# Side-chain substitutions in a nanobody directed at a bacterial RNase III domain

A helical surface that mixes charged and nonpolar side chains poses a double problem: a binder must cover the nonpolar groups without leaving nearby charges buried and unpaired. The site considered here, on a bacterial RNase III domain-containing protein, is such a surface, with phenylalanine and proline lying among acidic and basic residues. All structures and binding effects described are computed predictions, and none rests on experimental measurement.

Target sequence: MTKIQTNELPIRSYAYIGDAVYEVFVREKTIFLVTKPDKLHNITSSVVKAEFHTELLEKIQDFLNEEEKEIVRRARNLSVTTARRTNQTLHRLSTAFEALIGYLYLNDKNRLKALFEFIEPLIDEKII

Starting nanobody (VHH): EVQLVESGGGLVQAGGSLRLSCVASGITVSSNAFAWYRQPPGNERDWVATISRTMTSYADSVKGRFTVSRDNAKNTLYLQMNSLEPEDTATYYCWDAKREIWGQGTLVTVSS

Predicted complex (target, then binder):
């Protein structure tokens, strides 16, 4: 089996792994909350949902370099066949945020760490 | 060409205060995200704080004691450090997020 280089993966592959990477980052924070398990799931869900990904993406524009902006642009240009326009835009933006995370996870972990440090106050605000 | 130059470091007693400056050239501080990092002697570089147009963020170890700010007219970033502790001893660097450019650093020594 021949492996594709990590900087040459499809956008959907970046989003696929980025979803998991972001979820781990969130759960590393929420596991220290003293609360019931079902409330813990609700809190975690509030910061992993597509609407929050979109908010984060908007807030980080000043942080992004040109390479990262290109990943975001490519993800936003993916074809979507859903019936509703609002849902399509939300899914594209959420996918773009996840693809950015996945791209950095595979290609520049130090950069990902810096991004996570930058957005952490926004996540903390939601989980308190 | 983008350059970042830190200044304001020095020796200070525990409980004291210092303000570090980072003067930018070739880039404007008003339109980019910037961060302060520090490198304690013999250790890796640690994140301290980040500032952008939309928000600021701080490492837990400095929250409530350090404040990051900027003066757009002087194209300068500041790190106000209050209630300094010996554990704050480090070389402090400013960092431009978009181009990942580092300053040369300024040494802060906090004596007990």
């Amino acid at each position: 089996m021949t492996k594709i280089q990590t900087n040459e993966l499809p956008i959907r592959s970046y989003a696929y792994i980025g979803d998991a990477v972001y979820e781990v980052f969130v759960r590393e924070k929420t596991i220290f909350l003293v609360t019931k398990p079902d409330k813990l799931h609700n809190i975690t869900s509030s910061v992993v949902k597509a609407e929050f990904h979109t908010e984060l993406l908007e807030k980080i524009q000043d942080f992004l370099n040109e390479e990262e902006k290109e990943i975001v642009r490519r993800a936003r240009n993916l074809s979507v066949t859903t019936a509703r326009r609002t849902n399509q835009t939300l899914h594209r933006l959420s996918t773009a945020f996840e693809a950015l995370i996945g791209y950095l996870y595979l290609n520049d972990k130090n950069r990902l760490k810096a991004l996570f440090e930058f957005i952490e106050p926004l996540i903390d605000e939601k989980i308190i | 060409e983008v350059q970042l130059v830190e200044s304001g470091g020095g020796l200070v007693q525990a409980g004291g205060s210092l303000r570090l400056s980072c003067v930018a050239s070739g880039i404007t501080v008003s339109s980019n995200a910037f961060a302060w990092y520090r490198q304690p002697p013999g250790n890796e570089r640690d994140w301290v704080a980040t500032i952008s147009r939309t928000m600021t963020s701080y490492a837990d170890s400095v929250k409530g004691r350090f404040t990051v700010s900027r003066d757009n007219a002087k194209n300068t970033l500041y790190l106000q450090m209050n209630s300094l502790e010996p554990e704050d001893t480090a070389t402090y660097y400013c960092w431009d997020a978009k181009r990942e450019i580092w300053g040369q650093g300024t040494l802060v020594t906090v004596s007990s």

Residues are numbered sequentially along each chain, without an antibody numbering scheme. Initially, the binder's CDR1 lies against target D62 and F63, its CDR2 reaches target K59, D62, F118, P121 and L122, and its CDR3 meets target F63, R111 and A114. Substitutions always refer to the binder. Each variant is made from, and compared with, the best design so far, called the baseline.

(1) T54R with S57R is predicted to impair binding severely. In the baseline, binder T54 hydrogen-bonds to the backbone of target K59, and binder S57 rests against target P121. The variant cannot be placed reliably on the target. Two long cations may be hard to accommodate in CDR2, but their effects cannot be separated.

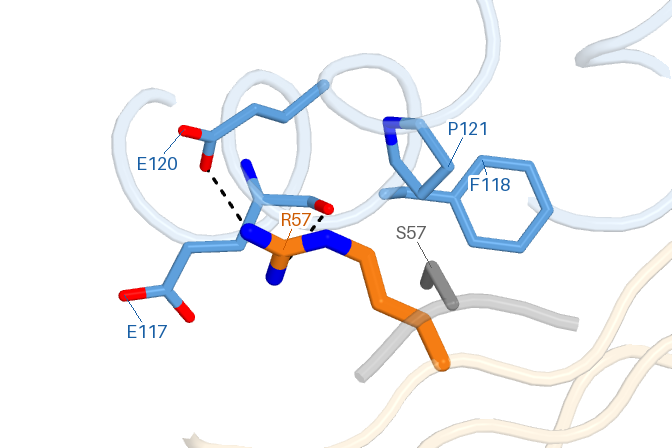
S57R near target E117, F118, E120 and P121, with the old side chain in gray, the new one in orange and target residues in blue. In every panel, a dashed line is a polar contact in that particular model; the text counts only contacts that most of the models share.

(2) For S31F, S52R, R53K and T56R together, the predicted effect is strongly negative, and no dependable complex emerges. Binder S31 and T56 only graze the target in the baseline, whereas binder S52 contacts target F118 and binder R53 forms a salt bridge and a backbone hydrogen bond with target D62. Crowding at position 52 and loss of arginine's broad hydrogen-bonding group at 53 are both plausible causes.

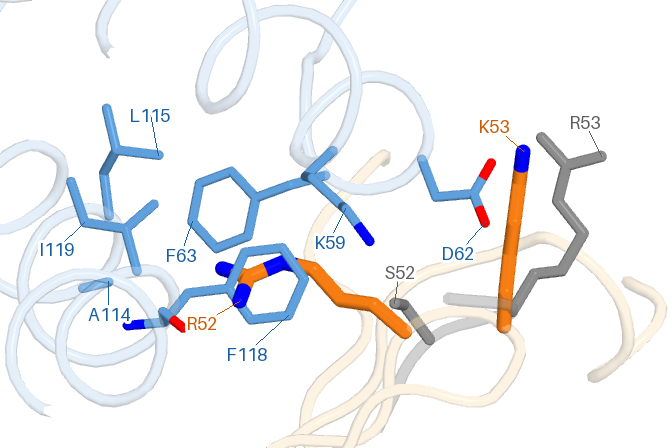
S52R and R53K laid onto the baseline pose, near target K59, D62, F63 and F118.

(3) Combining R53S and E100N is predicted to impair binding greatly, leaving the binding geometry uncertain. Serine cannot reproduce the salt bridge from binder R53 to target D62. Binder E100 had lain against target R111 and near the like charge of target D108, so neutralizing it could cut either way. The lost salt bridge is a likely cause, though it is not isolated.

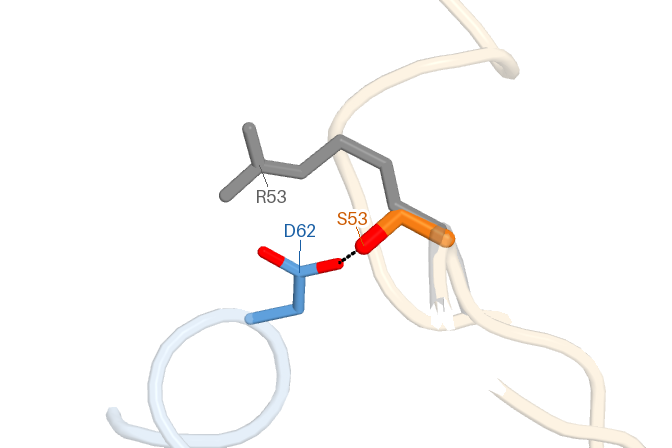
R53S beside target D62.

(4) S52R with T56V has a strongly negative predicted effect, again without a credible placement. Binder T56 only brushes target P121, and valine is similar in size. Suspicion therefore falls on binder position 52, where arginine may not fit the space that serine occupies against target F118, as in variant 2.

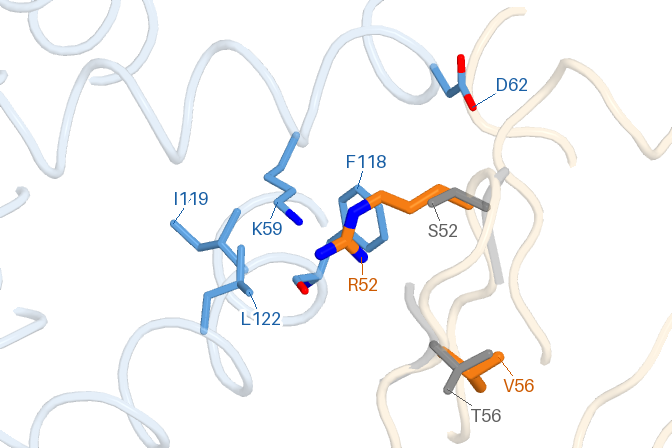
S52R and T56V laid onto the baseline pose, near target K59, D62, F118 and L122.

(5) N32S is predicted to improve binding, and this variant becomes the baseline. Both asparagine and serine at this CDR1 position make only marginal contact with target D62, so the contacts do not explain the gain.

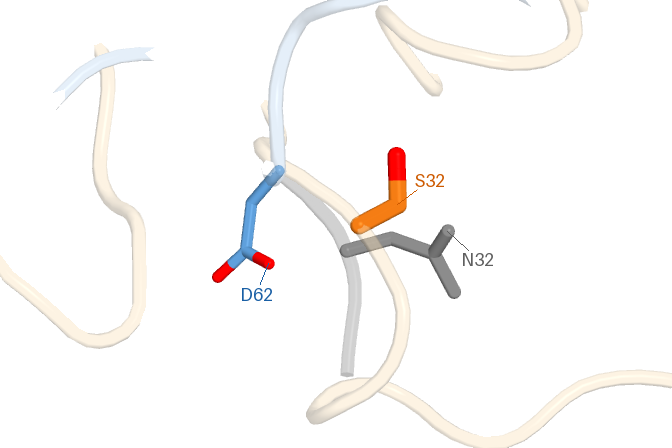
N32S beside target D62.

(6) M55Y leaves predicted binding essentially unchanged and is not retained. Tyrosine keeps methionine's contacts with target F118 and L122 and also reaches target K59. Elsewhere, binder A33 moves from target F63 to F118 and binder K98 gains target N65, while binder W47 loses target E117 and binder T54 loses its hydrogen bond. These changes may roughly cancel.

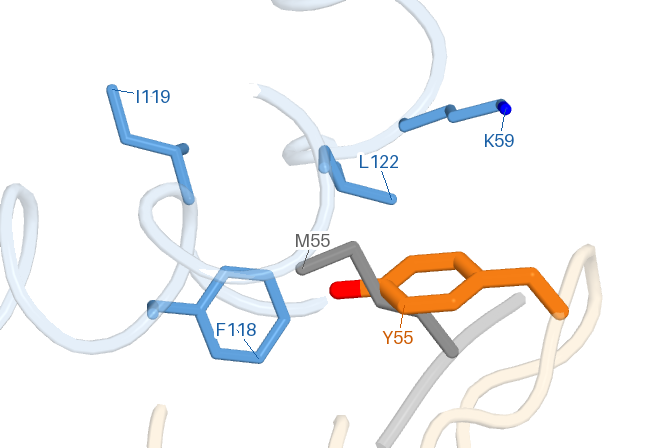
M55Y among target K59, F118, I119 and L122.

(7) S31T with S57M is predicted to impair binding severely. Binder S31 has no persistent target contact in this baseline, and binder S57 lies against target F118 and P121. Methionine may be too long for that space in this arrangement, but the variant yields no trustworthy complex with which to check.

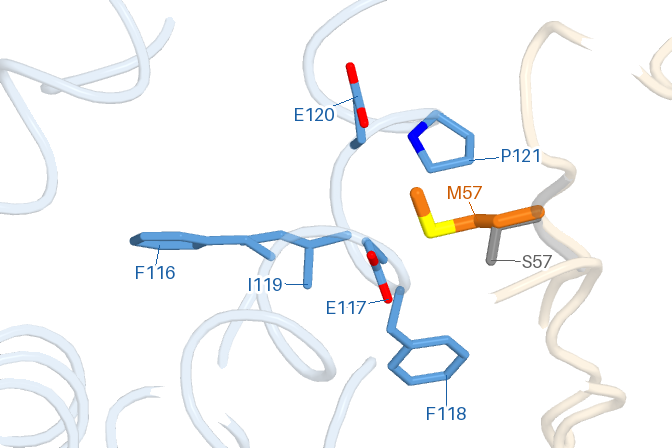
S57M laid onto the baseline pose, near target E117, F118, E120 and P121.

(8) The predicted effect of A97V is strongly negative. Binder A97, in CDR3, sits against target F63 while its backbone hydrogen-bonds to target R111. With valine there is no well-defined binding mode, suggesting that a branched side chain cannot fit where the main chain approaches so closely.

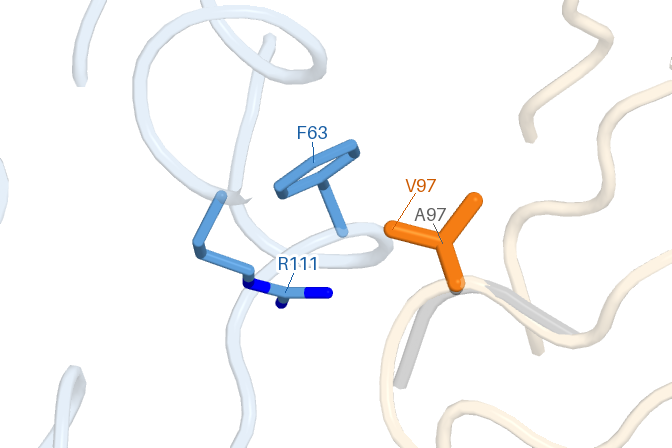
A97V laid onto the baseline pose, beside target F63 and R111.

(9) W95F is predicted to impair binding greatly, and the model no longer settles on a reliable complex. Binder W95 spans target F63 and A114. Phenylalanine remains aromatic but is smaller, so the full indole surface is probably needed to cover this nonpolar patch.

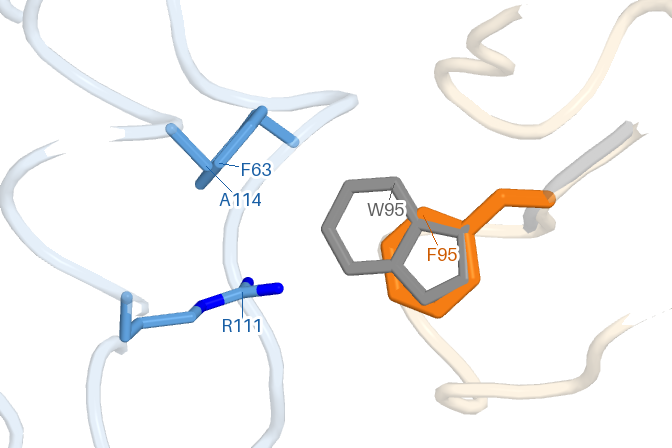
W95F laid onto the baseline pose, near target F63, R111 and A114.

(10) T28A, S32N, S57K and K98R together have a strongly negative predicted effect, with no secure placement. Binder T28 has no lasting contact, and S32N reverses the earlier favorable substitution. S57K puts a cation by target F118 and P121, while K98R alters a residue lying against target D62 and L64, near the like charge of target K69. No single cause can be assigned.

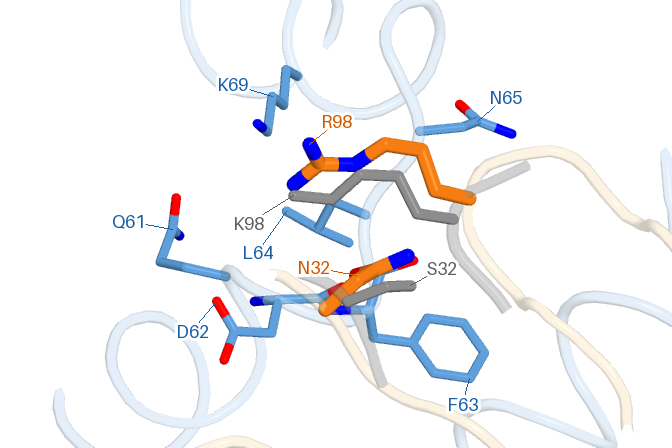
K98R and S32N laid onto the baseline pose, near target D62, F63, L64 and K69.

(11) The set T54R, S57K, K98R and E100N is predicted to impair binding severely, and its position on the target is unresolved. It removes the side chains that link binder T54 to the backbone of target K59 and binder E100, by a salt bridge, to target R111. Like variants 1 and 10, it also places a cation at binder position 57, which may be a shared liability.

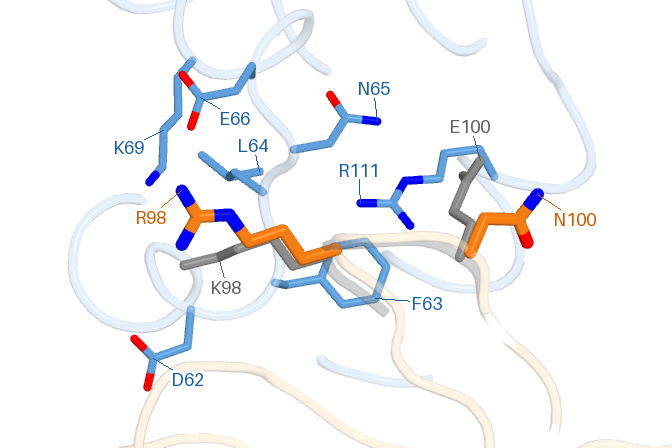
K98R and E100N laid onto the baseline pose, near target D62, L64, K69 and R111.

(12) For T50Q, T54R, T56I and S57D, the predicted effect is negative, and the baseline stands. Binder Q50 adds a hydrogen bond to the backbone of target F118, and binder R54 trades threonine's hydrogen bond for a salt bridge with target E58. However, binder I56 makes no steady contact, and binder D57 keeps target P121 but loses F118. Binder W47 also loses target E117, and binder A33 exchanges target F63 for F118. The new polar bonds may not repay the disturbed packing and the cost of desolvation.

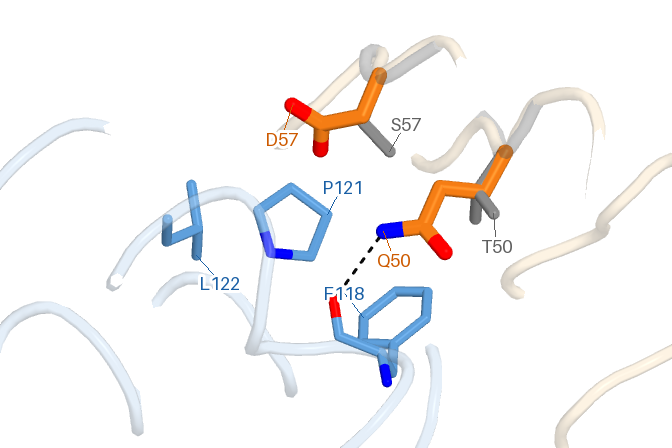
S57D and T50Q near target F118, P121 and L122, with the old binder laid onto the new pose.

(13) S31T, M55F, K98R and E100N together are predicted to improve binding, and all enter the baseline. The binder shifts on the target. Its T31 now grazes target D62, and its F55 adds target K59 to the F118 and L122 contacts. Binder R98 lies against target F63 and makes a backbone hydrogen bond to target R111, though it remains near target K69. Binder N100 meets target A114, giving up glutamate's salt bridge but also its repulsion from target D108. Binder W95 gains target E117 and F118, while the A33, W47 and T54 contacts change as in variant 6. Broader coverage of target F118 may contribute, but no substitution can be credited alone.

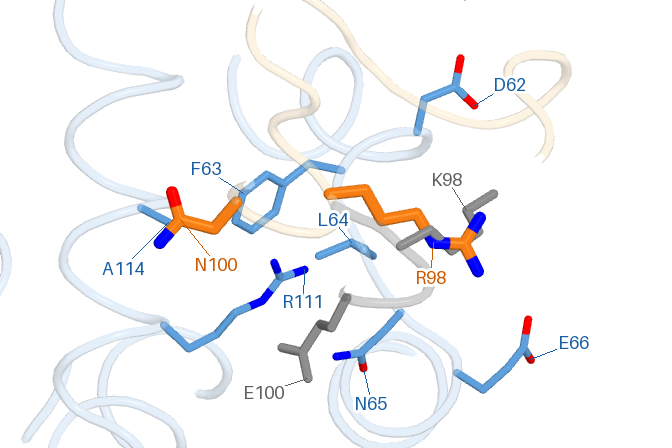
K98R and E100N near target D62, F63, R111 and A114.

(14) S57M with R99N has a positive predicted effect, and both are carried forward. In the shifted pose, binder S57 hydrogen-bonds to target E125; methionine instead lies along target P121, L122 and E125. Binder position 99 only skims target R111 before and after, while binder A97 regains its backbone hydrogen bond to that residue. Added nonpolar contact is a plausible, unisolated cause. S57M also appears in variant 7, so its value probably depends on the pose and neighboring residues.

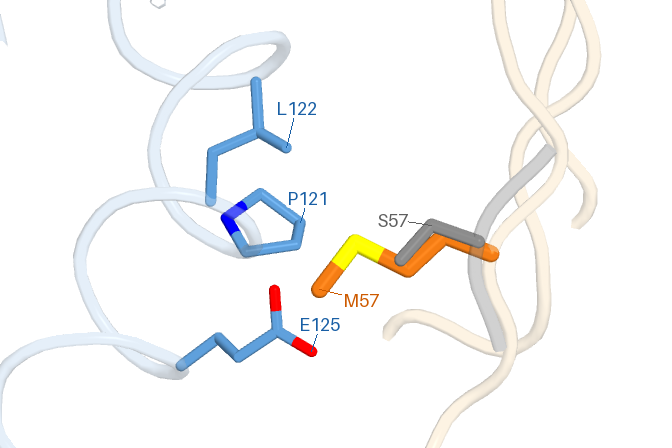
S57M against target P121, L122 and E125.

(15) R98D is predicted to impair binding greatly and is discarded. Aspartate removes the like-charge pairing with target K69 and keeps the contacts with target F63 and R111. However, arginine's hydrogen bond to the backbone of target D62 disappears, and binder F55 loses target F118. That bond, or a positive charge near the acidic target D62, appears to matter more than the repulsion relieved.

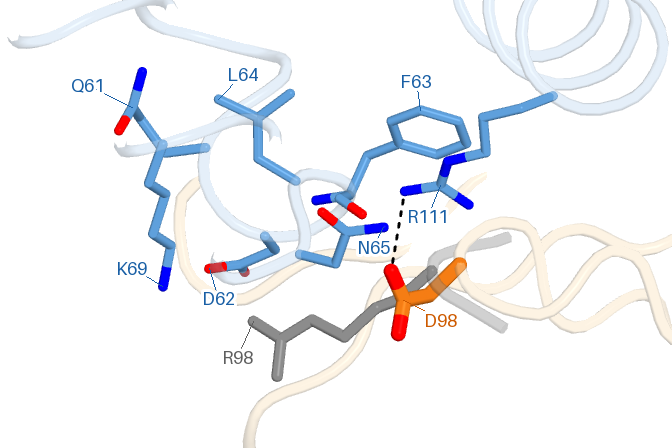
R98D near target D62, F63, K69 and R111.

(16) The predicted effect of S32Y is negative, so serine is kept. Tyrosine still makes only slight contact with target D62, and binder R98 loses its hydrogen bond to that residue's backbone. The ring may disturb its neighbors without adding useful contact, consistent with serine also being favored over asparagine.

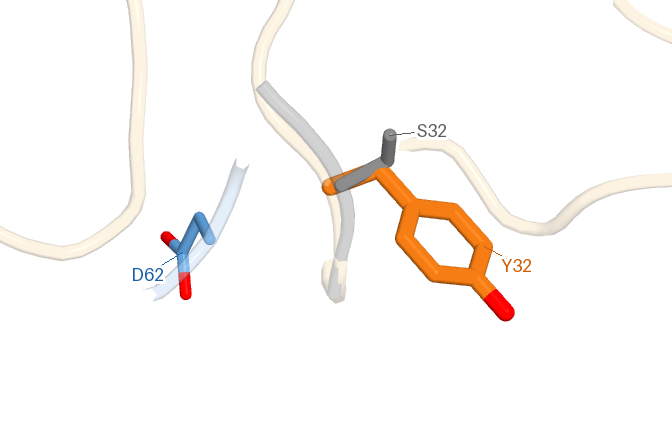
S32Y beside target D62.

(17) F55V makes little difference to predicted binding and is not adopted. Valine keeps target K59 but loses target F118 and L122. Meanwhile, binder A33 recovers target F63 and binder T54 recovers its hydrogen bond to the backbone of target K59, which may compensate. Together with variant 6, this suggests a tolerant position.

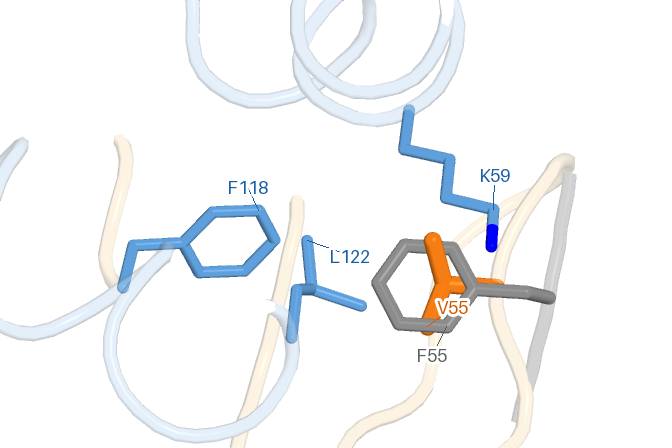
F55V near target K59, F118 and L122.

The best design overall is variant 14, carrying S31T, N32S, M55F, S57M, K98R, R99N and E100N. Its complex is modelled with confidence, and its predicted binding is far better than that of the starting nanobody.

Final sequence: EVQLVESGGGLVQAGGSLRLSCVASGITVSTSAFAWYRQPPGNERDWVATISRTFTMYADSVKGRFTVSRDNAKNTLYLQMNSLEPEDTATYYCWDARNNIWGQGTLVTVSS

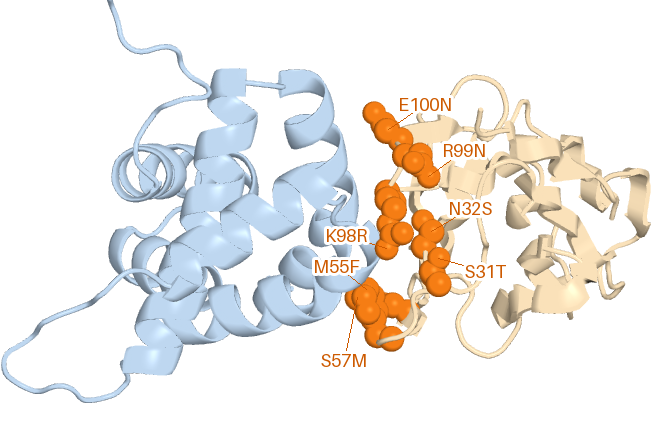
The whole final complex, with the target in pale blue, the binder in pale orange and side chains that differ from the start as orange spheres.

For this target, the predictions favor nonpolar coverage of F63, A114, F118, P121 and L122, flanked by polar bonds to D62 and R111. The clearest binder requirements are tryptophan at 95, a small alanine at 97 and a hydrogen-bond donor such as arginine at 98, with serine preferred at 32. Binder R53 appears worth keeping for its salt bridge to target D62, as does methionine at 57 in the shifted pose, although neither is tested alone. Binder A33 and T50 help cover target F118, framework Y37 and R45 engage target E117, and framework W47 meets target P121. Binder position 55 accepts varied hydrophobic or aromatic side chains. The predictions argue against a smaller ring at binder position 95, branching at 97, aspartate at 98 and bulk at 32, and, less certainly, against arginine at 52 or 54 and charged residues at 57.